Mutating a nanobody against a Pseudomonas DUF2790 domain-containing protein

The target, a DUF2790 domain-containing protein from Pseudomonas: MKTLKAILAISMFTVSSFAMSAGFDKDPGRLIEENQRAMEAYAAELGKPAPKVEKYRYGMELDVVKVISVTRKAKVCGVVPARMTFLDSKGELQTVEYQTVGGGCPRG

The starting nanobody, numbered sequentially along its chain: EVQLVESGGGLVQAGESLRLSCAASGSISDAKEAGWYRQPPGKQREGVAAILVRDVEVYAESVKGRFAISKANAKNTVYLQMNSLRPEDTAVYYCKVYIGGRNYWGQGTQVTVSS

Structure prediction before any mutation:
Amino acid sequence: MKTLKAILAISMFTVSSFAMSAGFDKDPGRLIEENQRAMEAYAAELGKPAPKVEKYRYGMELDVVKVISVTRKAKVCGVVPARMTFLDSKGELQTVEYQTVGGGCPRG
Amino acid sequence: EVQLVESGGGLVQAGESLRLSCAASGSISDAKEAGWYRQPPGKQREGVAAILVRDVEVYAESVKGRFAISKANAKNTVYLQMNSLRPEDTAVYYCKVYIGGRNYWGQGTQVTVSS
């Protein structure tokens, strides 16, 4: 652990930071937030607005030309949100949010 | 033109499992959607599970944790493993593939779950 002058106040914080750090790949909300920040940065590098996020509906005809990102599945057994960001045929970034089964479930 | 044939339906008791198969007459590796819909008695057809591009799997809330979708591109076949079946899962199950800008549907297979 690196020591800085602010670290004296951080000693209580390091216990919390360690616990939070160790568990975050099992937090589907954090995975969504990480993906959102990454896609905002990606869009900014291209000079584009952040992609609009739309909930997936069955029967939706997605105009996918190129997939940019798919969120990692949280390591839990159960339903988790996930996102796919892609370029459409107009060159615009789009994001869909859908429900899927987490990476911690056995499959049959 | 792609033809889809479902199989694996039947009558089972609540809590049992079934596996549905959907055999396609042509390649489905480039499908933008390959999945399953169902129509319960007296209700509108609803989505159950689908595989989208990049093997993204989507599931309806009512079947999460009980059903698992898979696709075998080499066999041009989509599967639906249905575990812990409930009477509410009773429906005609339809395979759907969206490929080449067109939707293709199977004729359906009946699944009946008795209490």

All structures and binding effects here are computed, and none has been tested experimentally.

The first design carries Lys32Ala in the binder's CDR1, where lysine hydrogen-bonds to the backbone of target Val64. After this mutation, the binder is predicted to hold on far more loosely than its parent, the best design so far. No reliable pose emerges, plausibly because alanine's side chain cannot supply that bond.

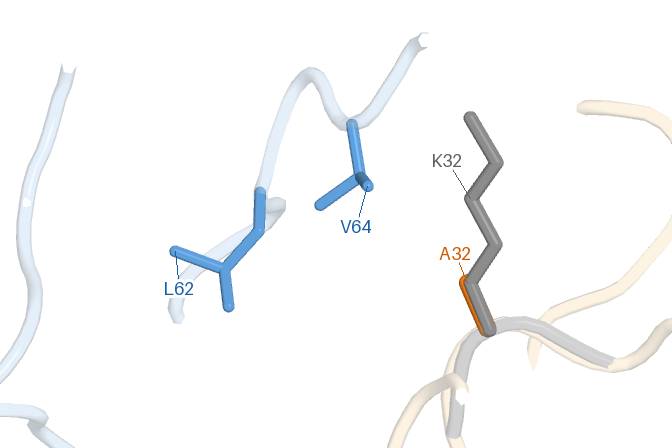
Lys32Ala on the parent's pose, with the old side chain gray, the new one orange, and target Leu62 and Val64 blue. Here and below, any dashes link polar atoms that lie close in one sampled model; a bond that most other predictions lack is treated as absent in the text.

Val58Trp changes a CDR2 valine nestled against target Tyr56, Tyr58 and Tyr98. According to the prediction, it makes the binder much worse at holding the target. The new contacts are uncertain, but tryptophan is probably too bulky to fit among these rings.

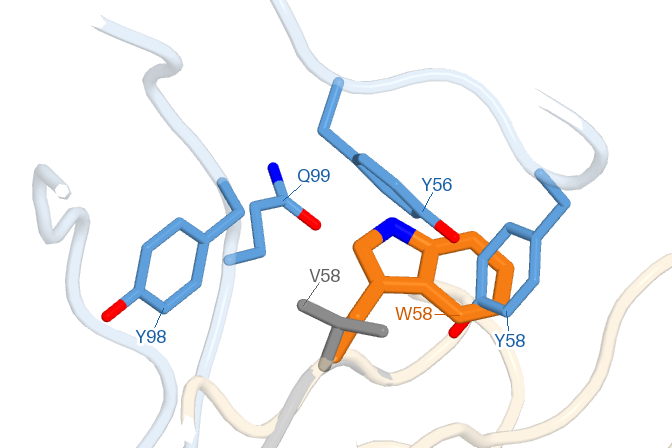
Val58Trp on the parent's pose, with target Tyr56, Tyr58 and Tyr98.

Lys32Ser puts a small polar residue in place of the lysine that reaches target Val64. Predicted binding is diminished, and the pose is unclear. Serine can donate a hydrogen bond, but may be too short to do so here.

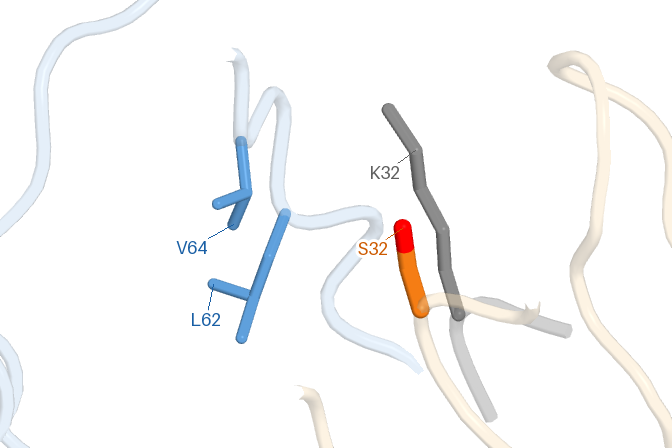
Lys32Ser beside target Leu62 and Val64.

In CDR3, Lys96Tyr replaces a residue that only grazes target Gly59. One would expect this variant to bind far more weakly than the parent. It has no dependable pose, and lysine's slight contact does not explain the loss.

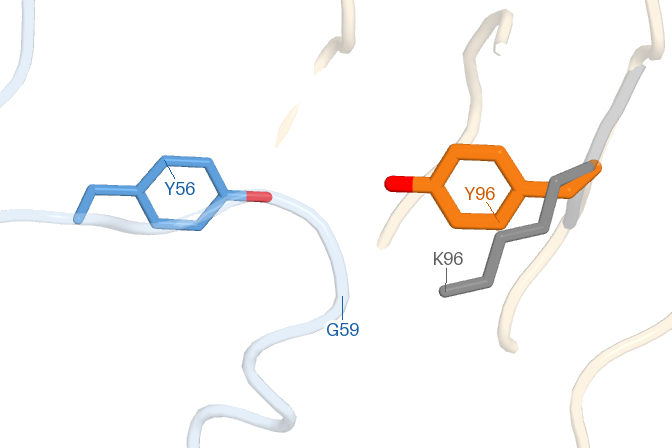
Lys96Tyr on the parent's pose, with target Tyr56 and Gly59.

Asn103Glu alters a CDR3 residue that hydrogen-bonds to target Glu61. The variant shows poorer predicted binding. Its placement is uncertain, though repulsion between the glutamates is a reasonable guess at the cause.

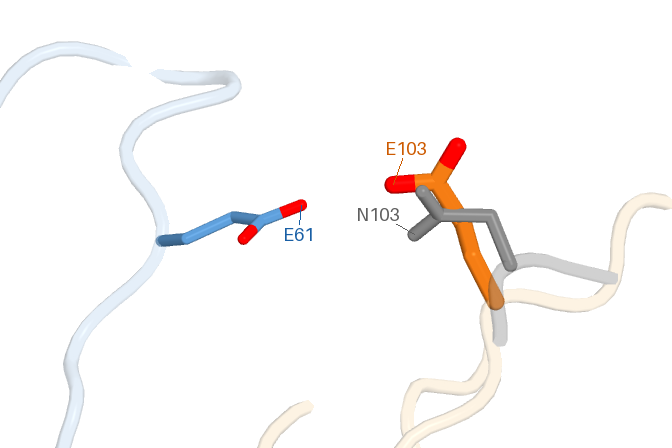
Asn103Glu beside target Glu61.

Asn103Phe swaps the same partner of target Glu61 for an aromatic residue. With it, the modelled binder holds on much more loosely than the parent. No clear pose results, and a large nonpolar ring may be a poor neighbour for the carboxylate.

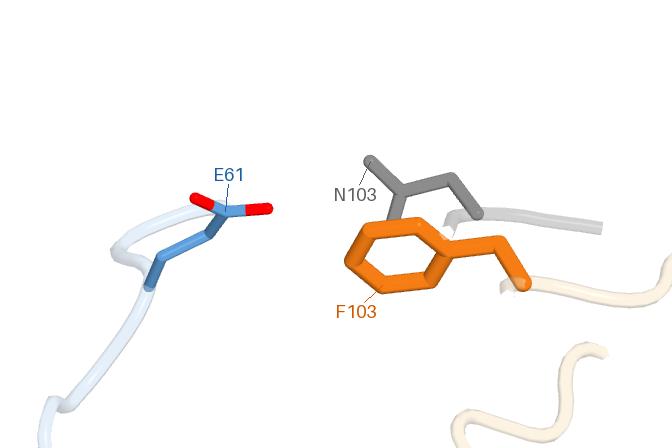
Asn103Phe beside target Glu61.

Tyr59Ser shrinks a CDR2 residue that rests against target Thr100 and Val101 and makes backbone hydrogen bonds with target Tyr58 and Gln99. According to the prediction, it makes the binder far better at holding the target. Serine keeps those bonds and the Thr100 contact but leaves Val101, while binder Val58 loses its backbone bond to target Tyr58. Lost contacts do not explain a gain, though a smaller side chain may let the backbones pair more comfortably. This design becomes the parent.

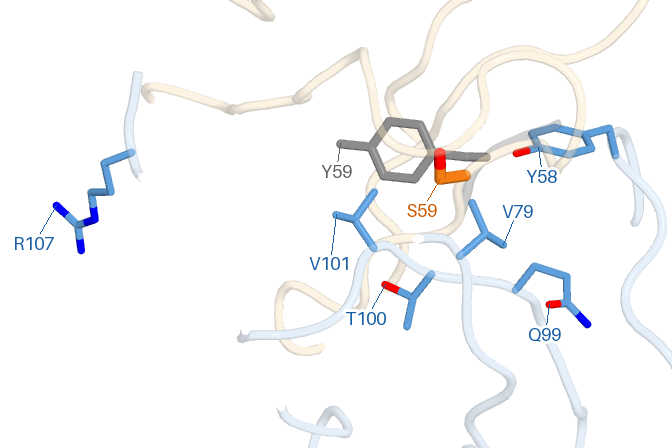
Tyr59Ser with target Tyr58, Gln99, Thr100 and Val101.

Lys32Arg exchanges the lysine bonded to the backbone of target Val64 for another basic residue. Computed binding is enhanced. Arginine keeps the bond, and its longer reach and guanidinium group may offer better geometry. Binder Asn103 loses its hydrogen bond to target Glu61, which suggests that bond is dispensable. Lys32Arg is carried forward with Tyr59Ser.

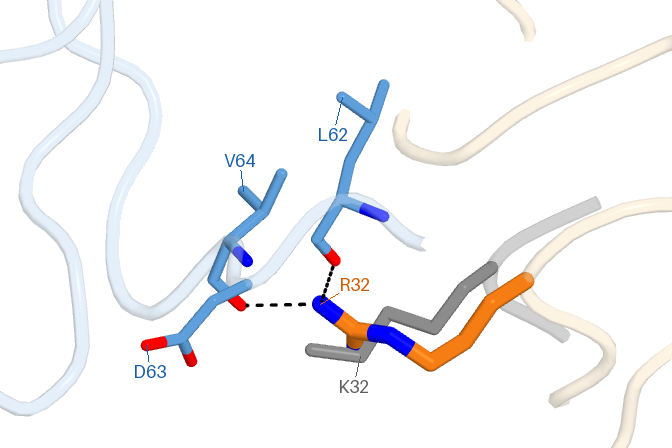
Lys32Arg with target Leu62, Asp63 and Val64.

Ser59Lys replaces the new serine, which lies against target Thr100 and pairs with the backbone of target Gln99. This variant is expected to bind far more weakly than the parent. Its contacts cannot be assigned, but the result fits a preference for a small side chain here.

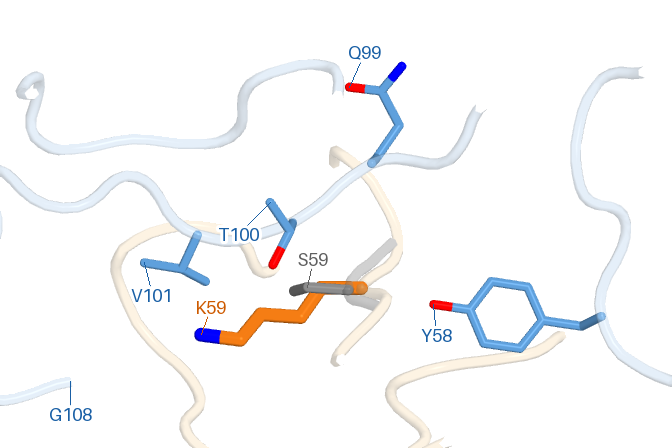
Ser59Lys on the parent's pose, with target Gln99, Thr100 and Val101.

Val58Pro returns to the binder valine among target Tyr56, Tyr58 and Tyr98. The variant shows much poorer binding in the prediction, with no trustworthy pose. Proline restricts the backbone and lacks an amide hydrogen, so it may distort the stretch that pairs with the target's strand.

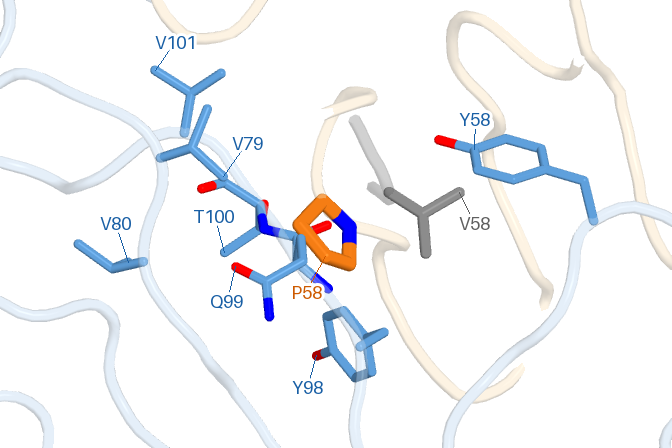
Val58Pro on the parent's pose, with target Tyr58, Tyr98 and Gln99.

Glu33Asp shortens a CDR1 side chain that lightly brushes target Tyr56 and Gly59. Afterwards, the binder's predicted grip is far looser than the parent's. The pose is unresolved and the old contacts offer no explanation, but keeping the charge is evidently not enough.

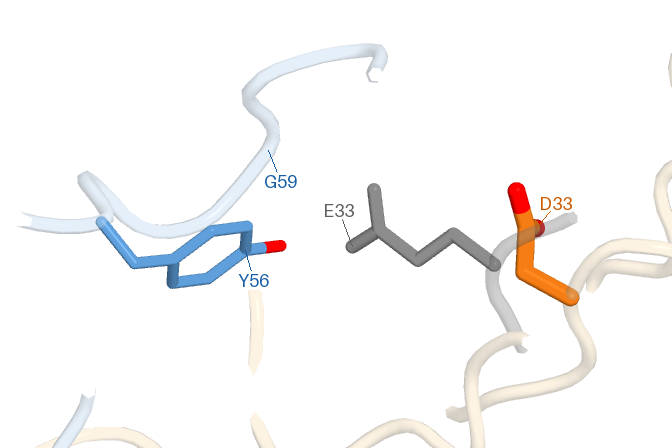
Glu33Asp with target Tyr56 and Gly59.

Val56Leu enlarges a CDR2 residue seated against target Val70 and Tyr98. The prediction is that the binder becomes much worse at holding the target. No firm pose emerges, and leucine's extra length and different branching may be a poor fit against these strands.

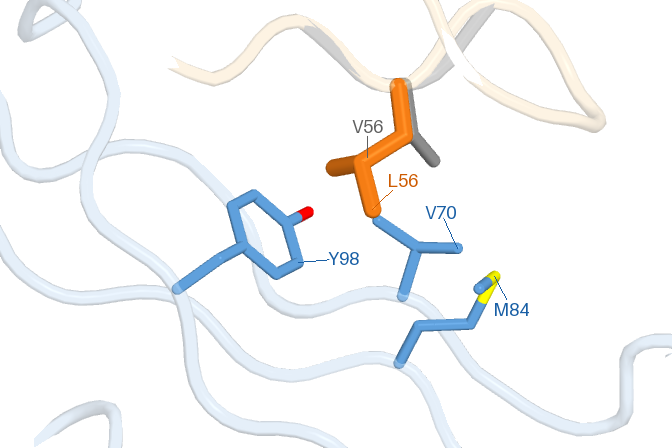
Val56Leu on the parent's pose, with target Val70, Met84 and Tyr98.

Tyr98Phe removes the hydroxyl from the binder's own Tyr98, a CDR3 residue lying against target Glu61. Predicted binding is roughly preserved. Phenylalanine makes the same contact, suggesting that the ring does most of the work. The parent keeps its tyrosine.

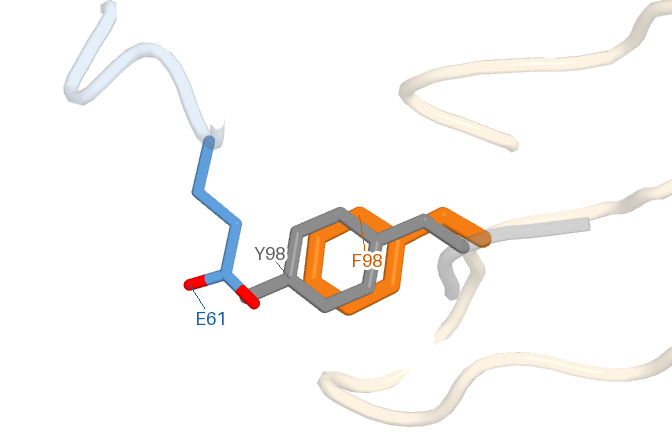
Binder Tyr98Phe beside target Glu61.

Tyr98Asn trades that ring against target Glu61 for a small amide. One would expect much weaker binding than the parent's. The new contacts are unknown, but comparison with phenylalanine suggests that a broad surface matters more here than a polar group.

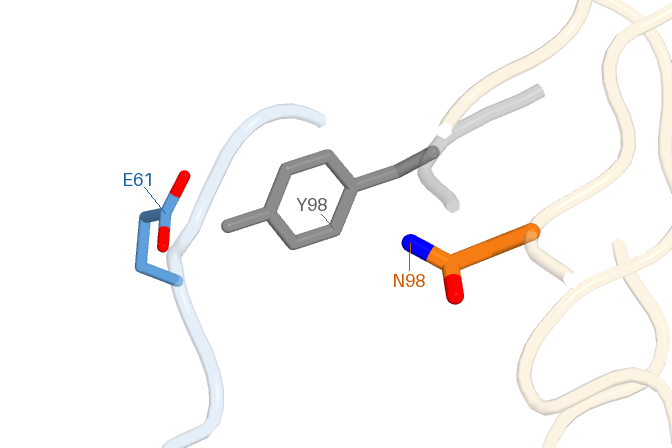
Binder Tyr98Asn beside target Glu61.

Ala50Val enlarges a CDR2 residue that scarcely reaches target Tyr58. The variant shows better predicted binding. Valine sits against both target Tyr56 and Tyr58, probably filling spare room with nonpolar surface. Elsewhere, binder Tyr98 gains a hydrogen bond to target Glu61, and binder Ser59 loses its backbone bond to target Tyr58. Ala50Val joins the parent.

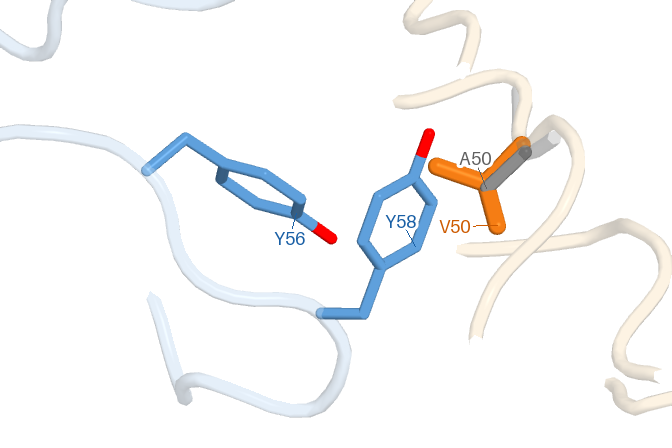
Ala50Val with target Tyr56 and Tyr58.

Leu52Tyr changes a CDR2 leucine that leans on target Tyr56. After this mutation, the binder is predicted to hold on far more loosely than the parent. It cannot be placed reliably, perhaps because the larger, rigid ring crowds the target's tyrosine.

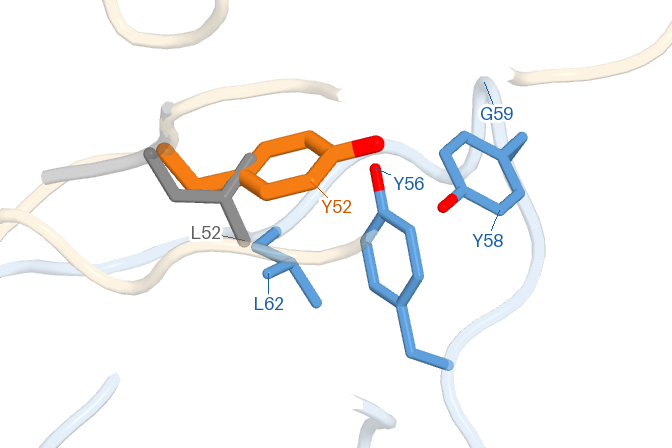
Leu52Tyr on the parent's pose, with target Tyr56, Tyr58 and Leu62.

Leu52Gln gives the same neighbour of target Tyr56 a polar side chain of similar size. According to the prediction, it makes the binder far worse at holding the target. The pose is in doubt, but together the two substitutions suggest that leucine's shape and nonpolar character both matter.

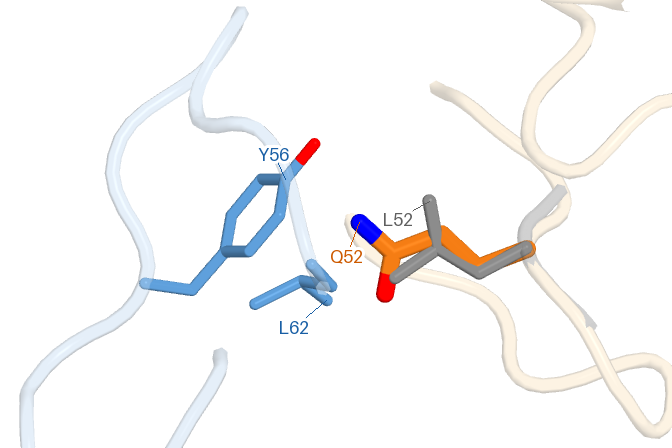
Leu52Gln on the parent's pose, with target Tyr56 and Leu62.

Glu33Met removes the charge from the binder residue skimming target Tyr56 and Gly59. Computed binding is greatly diminished, with no settled pose. Since aspartate also fares badly, this position may need both length and charge, for reasons the contacts do not reveal.

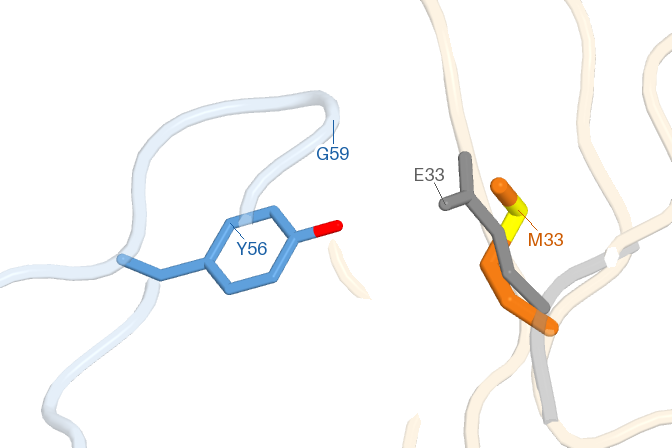
Glu33Met on the parent's pose, with target Tyr56 and Gly59.

Arg32Leu replaces the arginine that, in the current parent, both rests against target Val64 and bonds to its backbone. The variant is expected to bind far more weakly. Leucine makes only glancing contact with target Leu62 and Val64. Binder Val53 gains contact with target Val67, while binder Tyr98 loses its hydrogen bond to target Glu61. As with alanine and serine, the likely problem is the lack of a long hydrogen-bond donor.

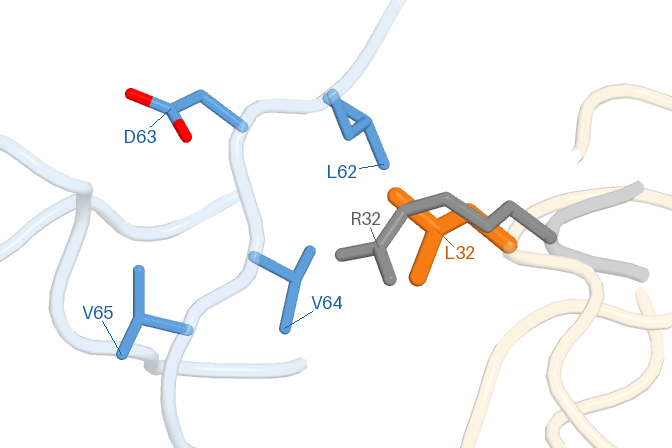
Arg32Leu with target Leu62, Asp63, Val64 and Val65.

The best design combines Lys32Arg, Ala50Val and Tyr59Ser, and is predicted to bind far better than the starting nanobody: EVQLVESGGGLVQAGESLRLSCAASGSISDAREAGWYRQPPGKQREGVAVILVRDVEVSAESVKGRFAISKANAKNTVYLQMNSLRPEDTAVYYCKVYIGGRNYWGQGTQVTVSS

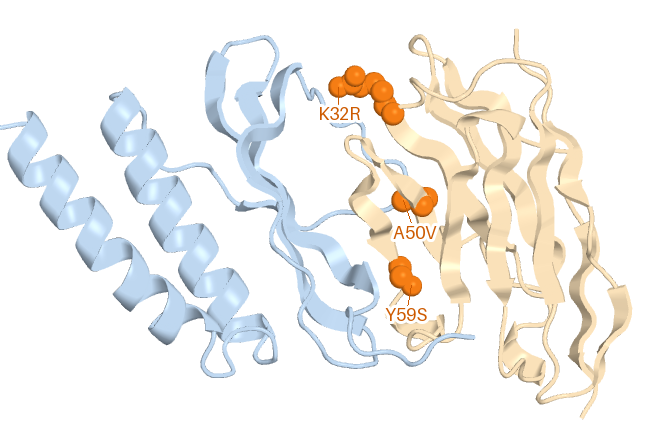
The final complex, with the target pale blue, the binder pale orange and the mutated side chains as orange spheres.

The predictions favor a binder whose CDR2 carries most of the interface with closely fitted aliphatic side chains. Binder Val50, Leu52 and Val58 cover target Tyr56 and Tyr58, binder Val56 meets target Val70 and Tyr98, and binder Val53 meets target Val64 and Met84. Modest growth helps at position 50, where alanine hardly reaches the target, but extra bulk is disfavored at 52, 56 and 58, as are glutamine at 52 and proline at 58. At binder position 59, whose backbone pairs with target Gln99, small serine is preferred to tyrosine or lysine.

Around this core, the predictions favor a long, basic donor at binder position 32 for the backbone of target Val64, with arginine the best tried, and an aromatic ring at binder position 98 against target Glu61. They argue against glutamate or phenylalanine at binder position 103. Binder Tyr37 against target Tyr58, and a salt bridge from binder Glu57 to target Lys73, also appear in the final model, although no mutation probes them. Binder Glu33 and Lys96 are best left alone, since even a residue that hardly contacts the target can be costly to change.